The target is a Streptomyces toxin of the RelE/ParE family, part of a type II toxin-antitoxin system; the sequence here may be just one domain of it. The binding site spans its N-terminal strand, the neighbouring helices and nearby loop residues. The binder is a nanobody, numbered sequentially along its chain rather than by an antibody scheme. None of these designs was made or tested, so all structures and binding effects are predictions.

Target sequence: MYKLRYSPPVEAVWDSLPDQARDEFTRAIAAACDDPWKHTKPRGEDPRDVRRILHLQHTVAGLLIMEAATFGRIYVDSLDYLS

Starting nanobody: QVQLAESGGGLVQPGGSLRLSCSASGGLSGIIMLGWYRQAPGKQRELVASINGVDPSKTNYADSVKGRFTISRDNVEKRVYLEMNNLKPEDTAVYYCNAERVFSEYWGQGTQVTVSS

Here is the predicted structure of the unmutated complex.
Amino acid sequence: MYKLRYSPPVEAVWDSLPDQARDEFTRAIAAACDDPWKHTKPRGEDPRDVRRILHLQHTVAGLLIMEAATFGRIYVDSLDYLS
Amino acid sequence: QVQLAESGGGLVQPGGSLRLSCSASGGLSGIIMLGWYRQAPGKQRELVASINGVDPSKTNYADSVKGRFTISRDNVEKRVYLEMNNLKPEDTAVYYCNAERVFSEYWGQGTQVTVSS
């Protein structure tokens, strides 16, 4: 179980996305918040790399998995619209 | 906007049961996570249970409530439930409903649960 965090530049991209892209990202990120290791790909070659890529039809996002004592966090550090 | 309202709190004896309900005006569309948190006097607010906003079979529980509490949701009625069984004095707290979207988070006002003989 992971809580979602994000930066202001990511919020600006999100605000500009069409509904189809937002809906797709919402479904994928909900799955990643449940189990990010299963639902994202590592940015590097190590399957345990905390730097993840979420590549969808309409967007690509860079994520960072952060463990904490009470709950994990997923930090969205980039979000790009692919059309 | 989503507005959350909790109900079902109250006073119950140890070993008793309660069912909390949270209504979501504005609906549950676009929610990635729904949950129940609690806060006892002098303590930090803590997660009790969560349910995935897209796949309701994906749930998570604090270790202290596993096997005793069950979270569920009803998309038609736009409600989230917490069934609390075998209640203990340490479960005494204000319970809050929480809903998370990608860029927003919503909290209810809370409902008091008191477990005392």
């Amino acid at each position: 179980m992971y809580k979602l965090r994000y930066s202001p530049p990511v919020e600006a991209v999100w605000d500009s996305l069409p509904d189809q892209a937002r809906d797709e990202f919402t479904r994928a990120i909900a799955a990643a918040c449940d189990d990010p290791w299963k639902h994202t790909k590592p940015r590097g070659e190590d399957p345990r790399d905390v730097r993840r890529i979420l590549h969808l039809q309409h967007t690509v996002a860079g994520l960072l998995i952060m463990e904490a004592a009470t709950f994990g966090r997923i930090y969205v550090d980039s979000l790009d619209y692919l059309s | 906007q989503v507005q959350l309202a909790e109900s079902g709190g109250g006073l119950v004896q140890p070993g008793g049961s309660l069912r909390l309900s949270c209504s979501a005006s504005g609906g549950l569309s676009g929610i990635i996570m729904l949950g129940w948190y609690r806060q006892a006097p002098g303590k930090q607010r803590e997660l009790v249970a969560s349910i995935n906003g897209v796949d309701p079979s994906k749930t998570n529980y604090a270790d202290s409530v596993k096997g005793r509490f069950t979270i569920s949701r009803d998309n038609v009625e736009k409600r989230v439930y917490l069934e609390m069984n075998n209640l203990k004095p340490e479960d005494t707290a204000v319970y809050y409903c929480n809903a998370e979207r990608v860029f927003s988070e919503y909290w209810g006002q809370g409902t008091q649960v008191t477990v005392s003989s």

In the starting model, the binder's CDR3 lies against the target's Leu4, Tyr6 and Trp14, while CDR1 and CDR2 meet the helix bearing Ala30. Each round edits the parent, meaning the best design so far.

## Round 1: Val54→Ile

Val54→Ile, in CDR2, is predicted to leave binding about the same. Valine rests against the target's Arg27 and Ala30, whereas isoleucine touches only Ala30. The extra carbon finds no new partner, and the parent keeps valine.

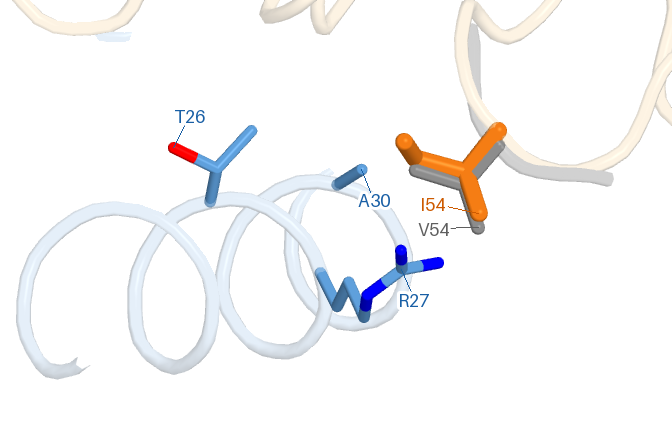
Val54→Ile beside the target's Thr26, Arg27 and Ala30, with the old side chain gray, the new one orange and target residues blue. The close-ups each come from a single predicted structure, whose polar contacts are dashed; the text goes by what most predictions agree on, which may be fewer bonds.

## Round 2: Phe103→Trp

Phe103→Trp, in CDR3, is expected to hurt binding. Phenylalanine nestles among the target's Tyr6, Val10, Glu11 and Trp14. With tryptophan, the complex cannot be modelled reliably, so its contacts are unknown. The larger ring system may not fit, and the edit is dropped.

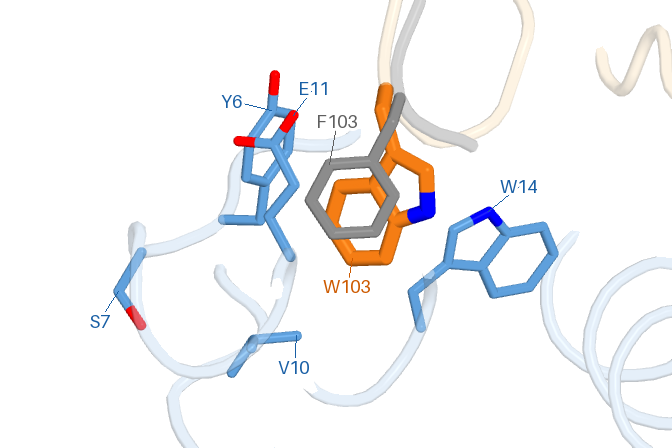
Phe103→Trp with the target's Tyr6, Ser7, Val10, Glu11 and Trp14.

## Round 3: Asn98→Thr

Asn98→Thr, at the base of CDR3, has no clear effect on predicted binding. Asparagine only grazes the target's Lys3, and threonine makes no lasting contact. The binder's Val54 also loses touch with the target's Arg27. Another small polar residue seems acceptable here, but the parent stays as it is.

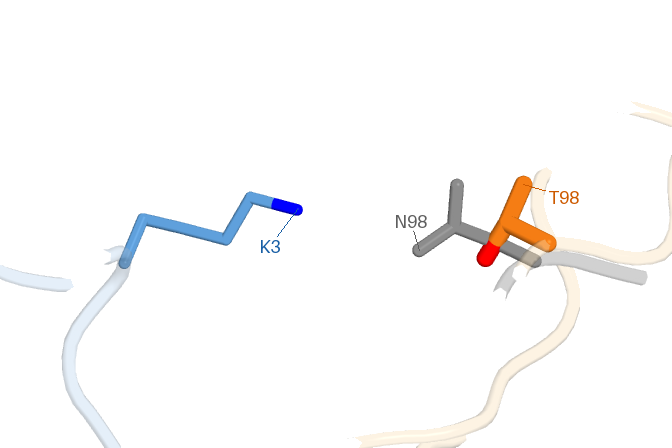
Asn98→Thr near the target's Lys3.

## Round 4: Asn98→His

Asn98→His is predicted to impair binding. Histidine still just brushes the target's Lys3, but the binder's Glu100 loses its hydrogen bond to the target's Leu4 backbone, and its Glu105 loses a salt bridge to Lys3. The ring may be nudging CDR3 out of place. Asparagine stays.

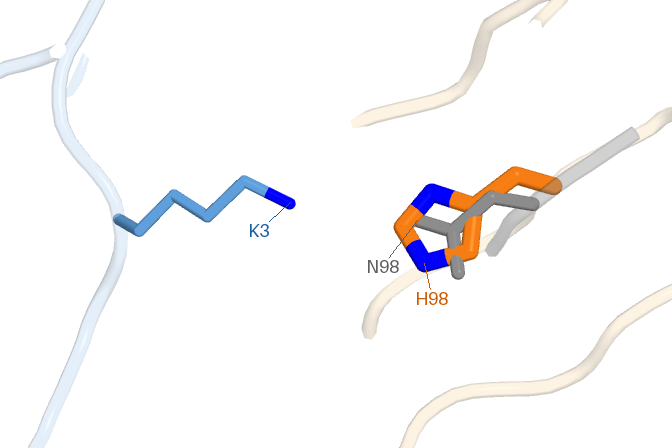
Asn98→His near the target's Lys3.

## Round 5: Asn98→Arg

Asn98→Arg is expected to hurt binding. No dependable pose emerges to compare with asparagine's faint contact. A long, positive side chain could crowd this spot or repel the target's Lys3, and the edit is set aside.

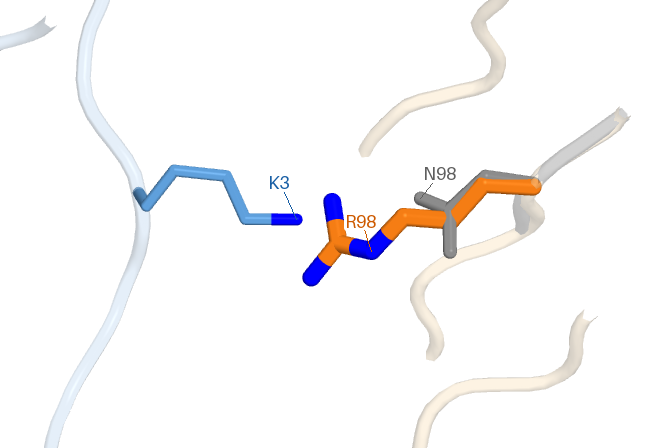
Asn98→Arg near the target's Lys3, with the variant laid onto the earlier design's pose.

## Round 6: Asn98→Leu

Asn98→Leu is predicted to impair binding. The binder's placement becomes uncertain, so contacts offer no explanation. Leucine is uncharged, which suggests that repulsion from the target's Lys3 is not the whole story at this position; modest extra bulk or lost polarity may also matter. The parent is unchanged.

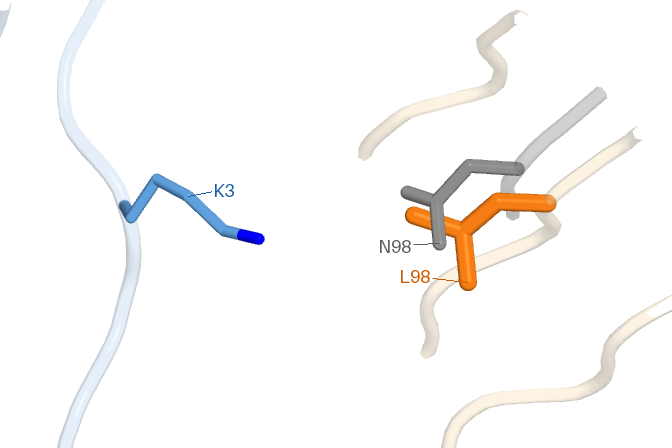
Asn98→Leu near the target's Lys3.

## Round 7: Phe103→Tyr

Phe103→Tyr is expected to hurt binding. Tyrosine still lies against the target's Tyr6 and Glu11, hydrogen-bonds to Glu11 and makes a backbone hydrogen bond to Tyr6. However, it gives up phenylalanine's contacts with Val10 and Trp14. The polar gains apparently do not repay the lost hydrophobic packing, so phenylalanine remains.

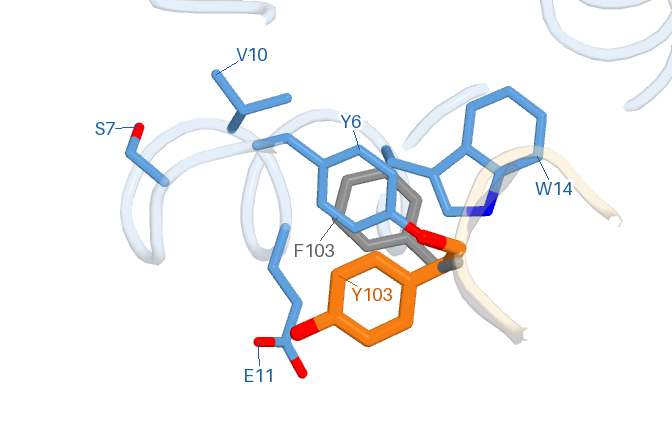
Phe103→Tyr with the target's Tyr6, Ser7, Val10, Glu11 and Trp14.

## Round 8: Asn52→Tyr

Asn52→Tyr, in CDR2, is predicted to impair binding severely. Asparagine hydrogen-bonds to the backbone of the target's Ala30, while the tyrosine variant has no trustworthy pose. A large ring probably cannot reproduce that bond so close to the helix. The edit is discarded.

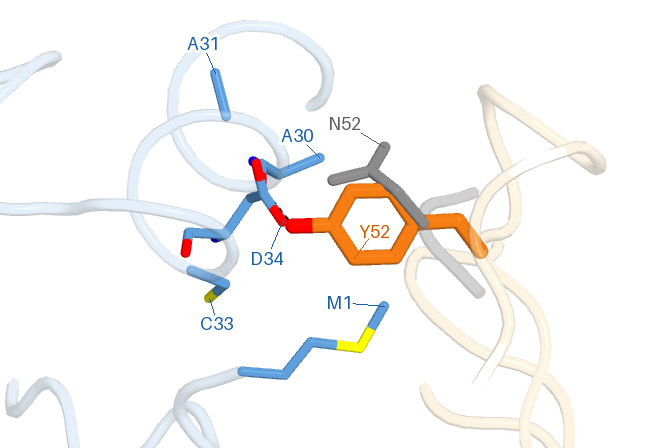
Asn52→Tyr with the target's Met1, Ala30, Ala31, Cys33 and Asp34.

## Round 9: Ser50→Ile

Ser50→Ile, in CDR2, is predicted to improve binding greatly. Serine hardly reaches the target's Met1, whereas isoleucine presses against both Met1 and Phe71. The binder's framework residues Leu47 and Asn60 now meet Phe71 too, suggesting that the branched nonpolar side chain completes a hydrophobic cluster.

There are losses: the binder's Val54 leaves the target's Arg27, and its Glu100 hydrogen bond to Leu4 and Glu105 salt bridge to Lys3 disappear. The new packing seems to outweigh them, and this design becomes the parent.

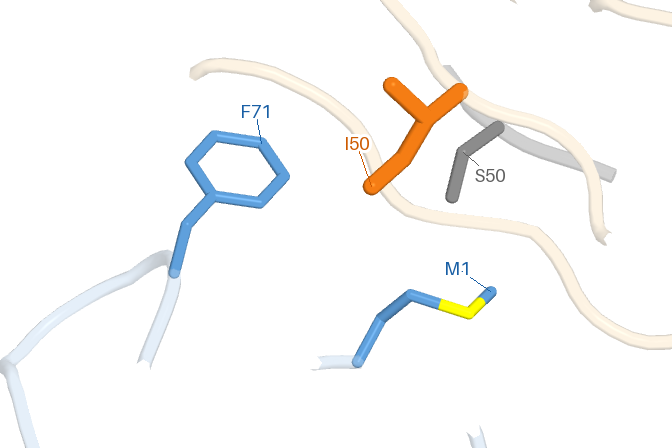
Ser50→Ile with the target's Met1 and Phe71.

## Round 10: Met33→Asp

Met33→Asp, in CDR1, is expected to help binding. Methionine leans on the target's Met1; aspartate instead forms a salt bridge with Lys3. The binder's Ile50 now also touches Lys3, and its Ile32 gains contact with the target's Ile29, although its Tyr37 stops hydrogen-bonding to Lys3. With Ile50 already covering Met1, a negative charge may be the better use of this position. Asp33 joins Ile50 in the new parent.

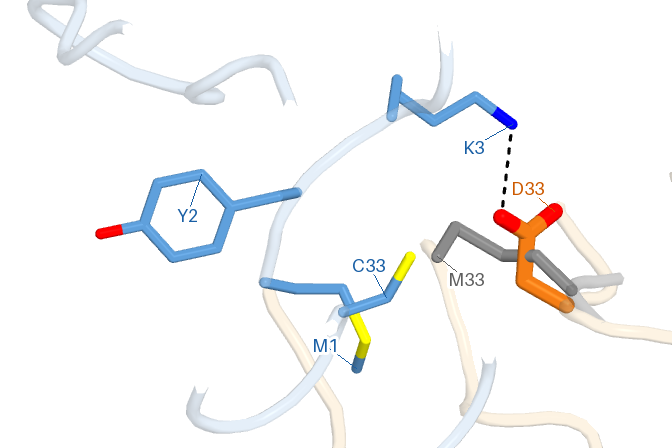
The binder's Met33→Asp with the target's Met1, Tyr2, Lys3 and Cys33.

## Round 11: Glu100→Gly

Glu100→Gly, in CDR3, is predicted to impair binding. Glutamate's salt bridge with the target's Lys3 vanishes, and glycine holds no steady contact. The binder's Glu105 pairs with Lys3 again and Asp33 packs against it, while its Val102 shifts from the target's Tyr6 to Leu4 and its Ile32 leaves Ile29. These adjustments apparently fail to compensate, and glycine may also loosen the loop. Glu100 is retained.

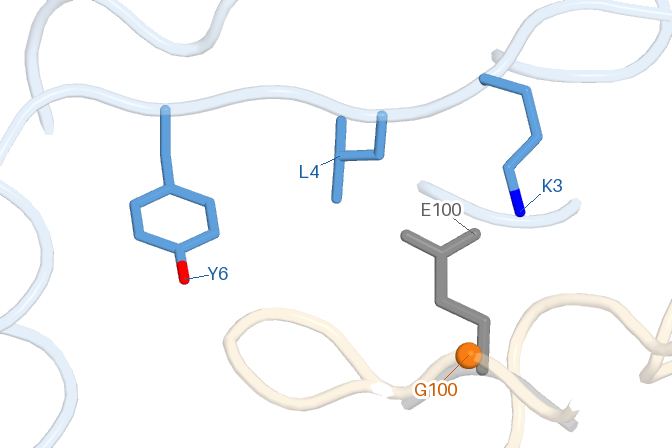
Glu100→Gly with the target's Lys3, Leu4 and Tyr6.

## Round 12: Asn98→Tyr

Asn98→Tyr is expected to hurt binding badly. Asparagine's glancing contact with the target's Lys3 gives way to a complex with no reliable pose. Every larger replacement tried here has fared worse, which points to limited room even though asparagine contributes little directly. The parent stands.

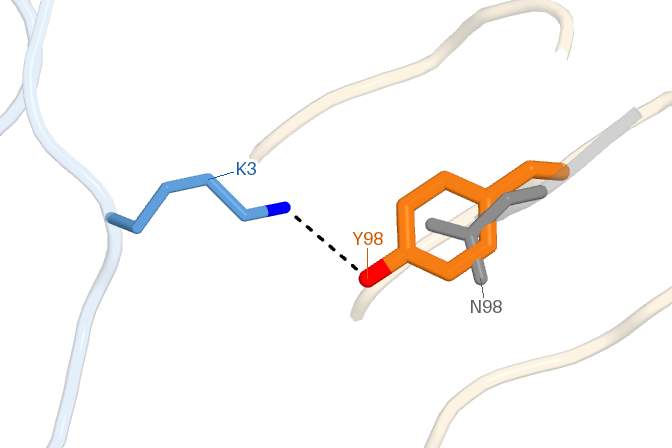
Asn98→Tyr near the target's Lys3.

## Round 13: Ile32→Val

Ile32→Val, in CDR1, is predicted to improve binding. Isoleucine contacts the target's Ile29 and Ala30; valine keeps Ala30 and trades Ile29 for Leu4. The shorter side chain may sit more comfortably between strand and helix, though this exchange alone does not clearly explain the gain. The parent now carries Val32, Asp33 and Ile50.

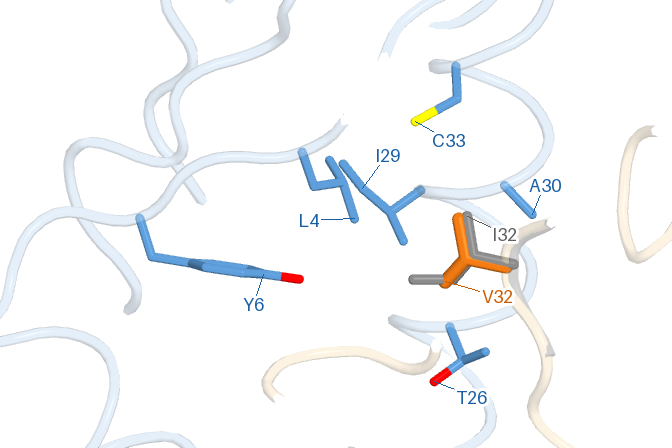
Ile32→Val with the target's Leu4, Tyr6, Thr26, Ile29, Ala30 and Cys33.

## Round 14: Ile50→Ser

Ile50→Ser, a return to the starting residue, is expected to hurt binding substantially. Isoleucine touches the target's Met1, Lys3 and Phe71, but serine only skims Met1. The binder's Leu47 also loses Lys3, and its Asn60 loses Phe71. Isoleucine thus appears to matter just as much alongside the CDR1 edits, and it stays.

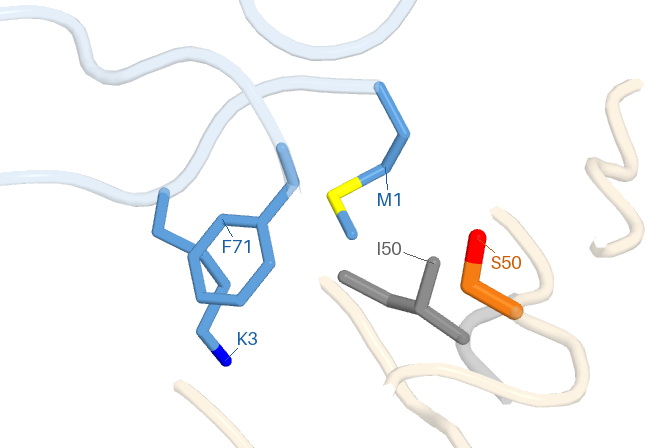
Ile50→Ser with the target's Met1, Lys3 and Phe71.

## Round 15: Ile50→Ala

Ile50→Ala is predicted to impair binding sharply. Alanine keeps the contact with the target's Met1 but reaches neither Lys3 nor Phe71, and the binder's Leu47 and Asn60 lose the same contacts as with serine. Being nonpolar is apparently not enough: the side chain must also fill the space. The parent keeps isoleucine.

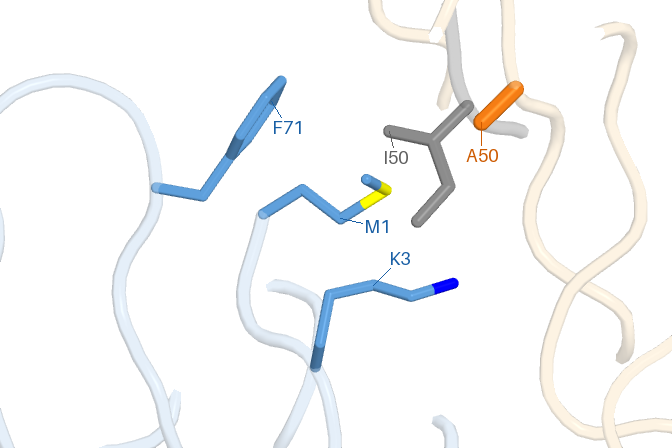
Ile50→Ala with the target's Met1, Lys3 and Phe71.

## Round 16: Phe103→Val

Phe103→Val is expected to hurt binding. Valine preserves the backbone hydrogen bond to the target's Tyr6 and the packing against Tyr6, Glu11 and Trp14, but misses Val10. The binder's Val102 also loses Tyr6. Elsewhere, its Val32 gains the target's Ile29, Tyr37 hydrogen-bonds to Lys3 and Glu100 forms a salt bridge with Arg5, yet these do not offset the change. Valine probably underfills the patch, and phenylalanine is kept.

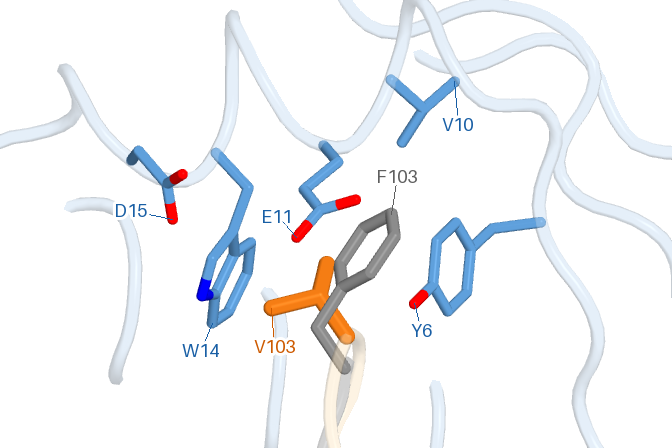
Phe103→Val with the target's Tyr6, Val10, Glu11, Trp14 and Asp15.

## What this target wants

The best design is the one from round 13, combining Ile32→Val, Met33→Asp and Ser50→Ile. It is predicted to bind far better than the starting nanobody, with a confidently modelled interface.

Final nanobody: QVQLAESGGGLVQPGGSLRLSCSASGGLSGIVDLGWYRQAPGKQRELVAIINGVDPSKTNYADSVKGRFTISRDNVEKRVYLEMNNLKPEDTAVYYCNAERVFSEYWGQGTQVTVSS

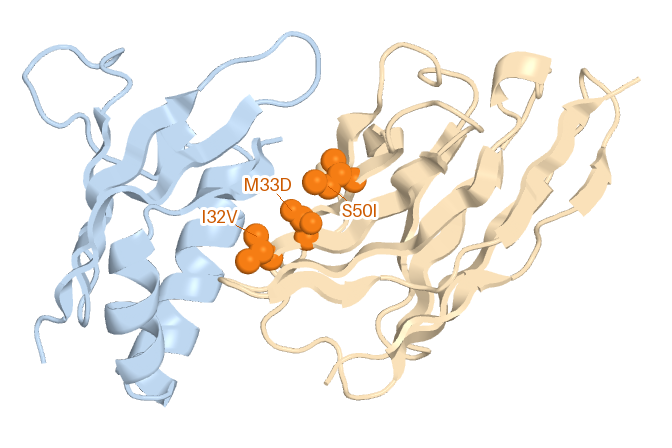
The whole final complex, with the target pale blue, the binder pale orange and the side chains that differ from the start as orange spheres.

The predictions favor a sizeable hydrophobic side chain at binder position 50, where isoleucine meets the target's Met1, Lys3 and Phe71, supported by the binder's Leu47 and Asn60. They also favor acidic residues at binder positions 33 and 100, both pairing with the target's Lys3.

Along the target's Ala30 helix, compact residues are preferred: valine at binder position 32, hydrogen-bonding asparagine at 52, and valine or isoleucine at 54. In CDR3, Val102 lies against the target's Tyr6, Trp14 and Phe25, while Phe103 covers Tyr6, Val10, Glu11 and Trp14 and outperforms the larger, smaller and more polar alternatives tried.

On these predictions, avoid shrinking binder position 50, removing the side chain at 100, placing a bulky ring at 52, or enlarging 98, which tolerates small polar asparagine or threonine.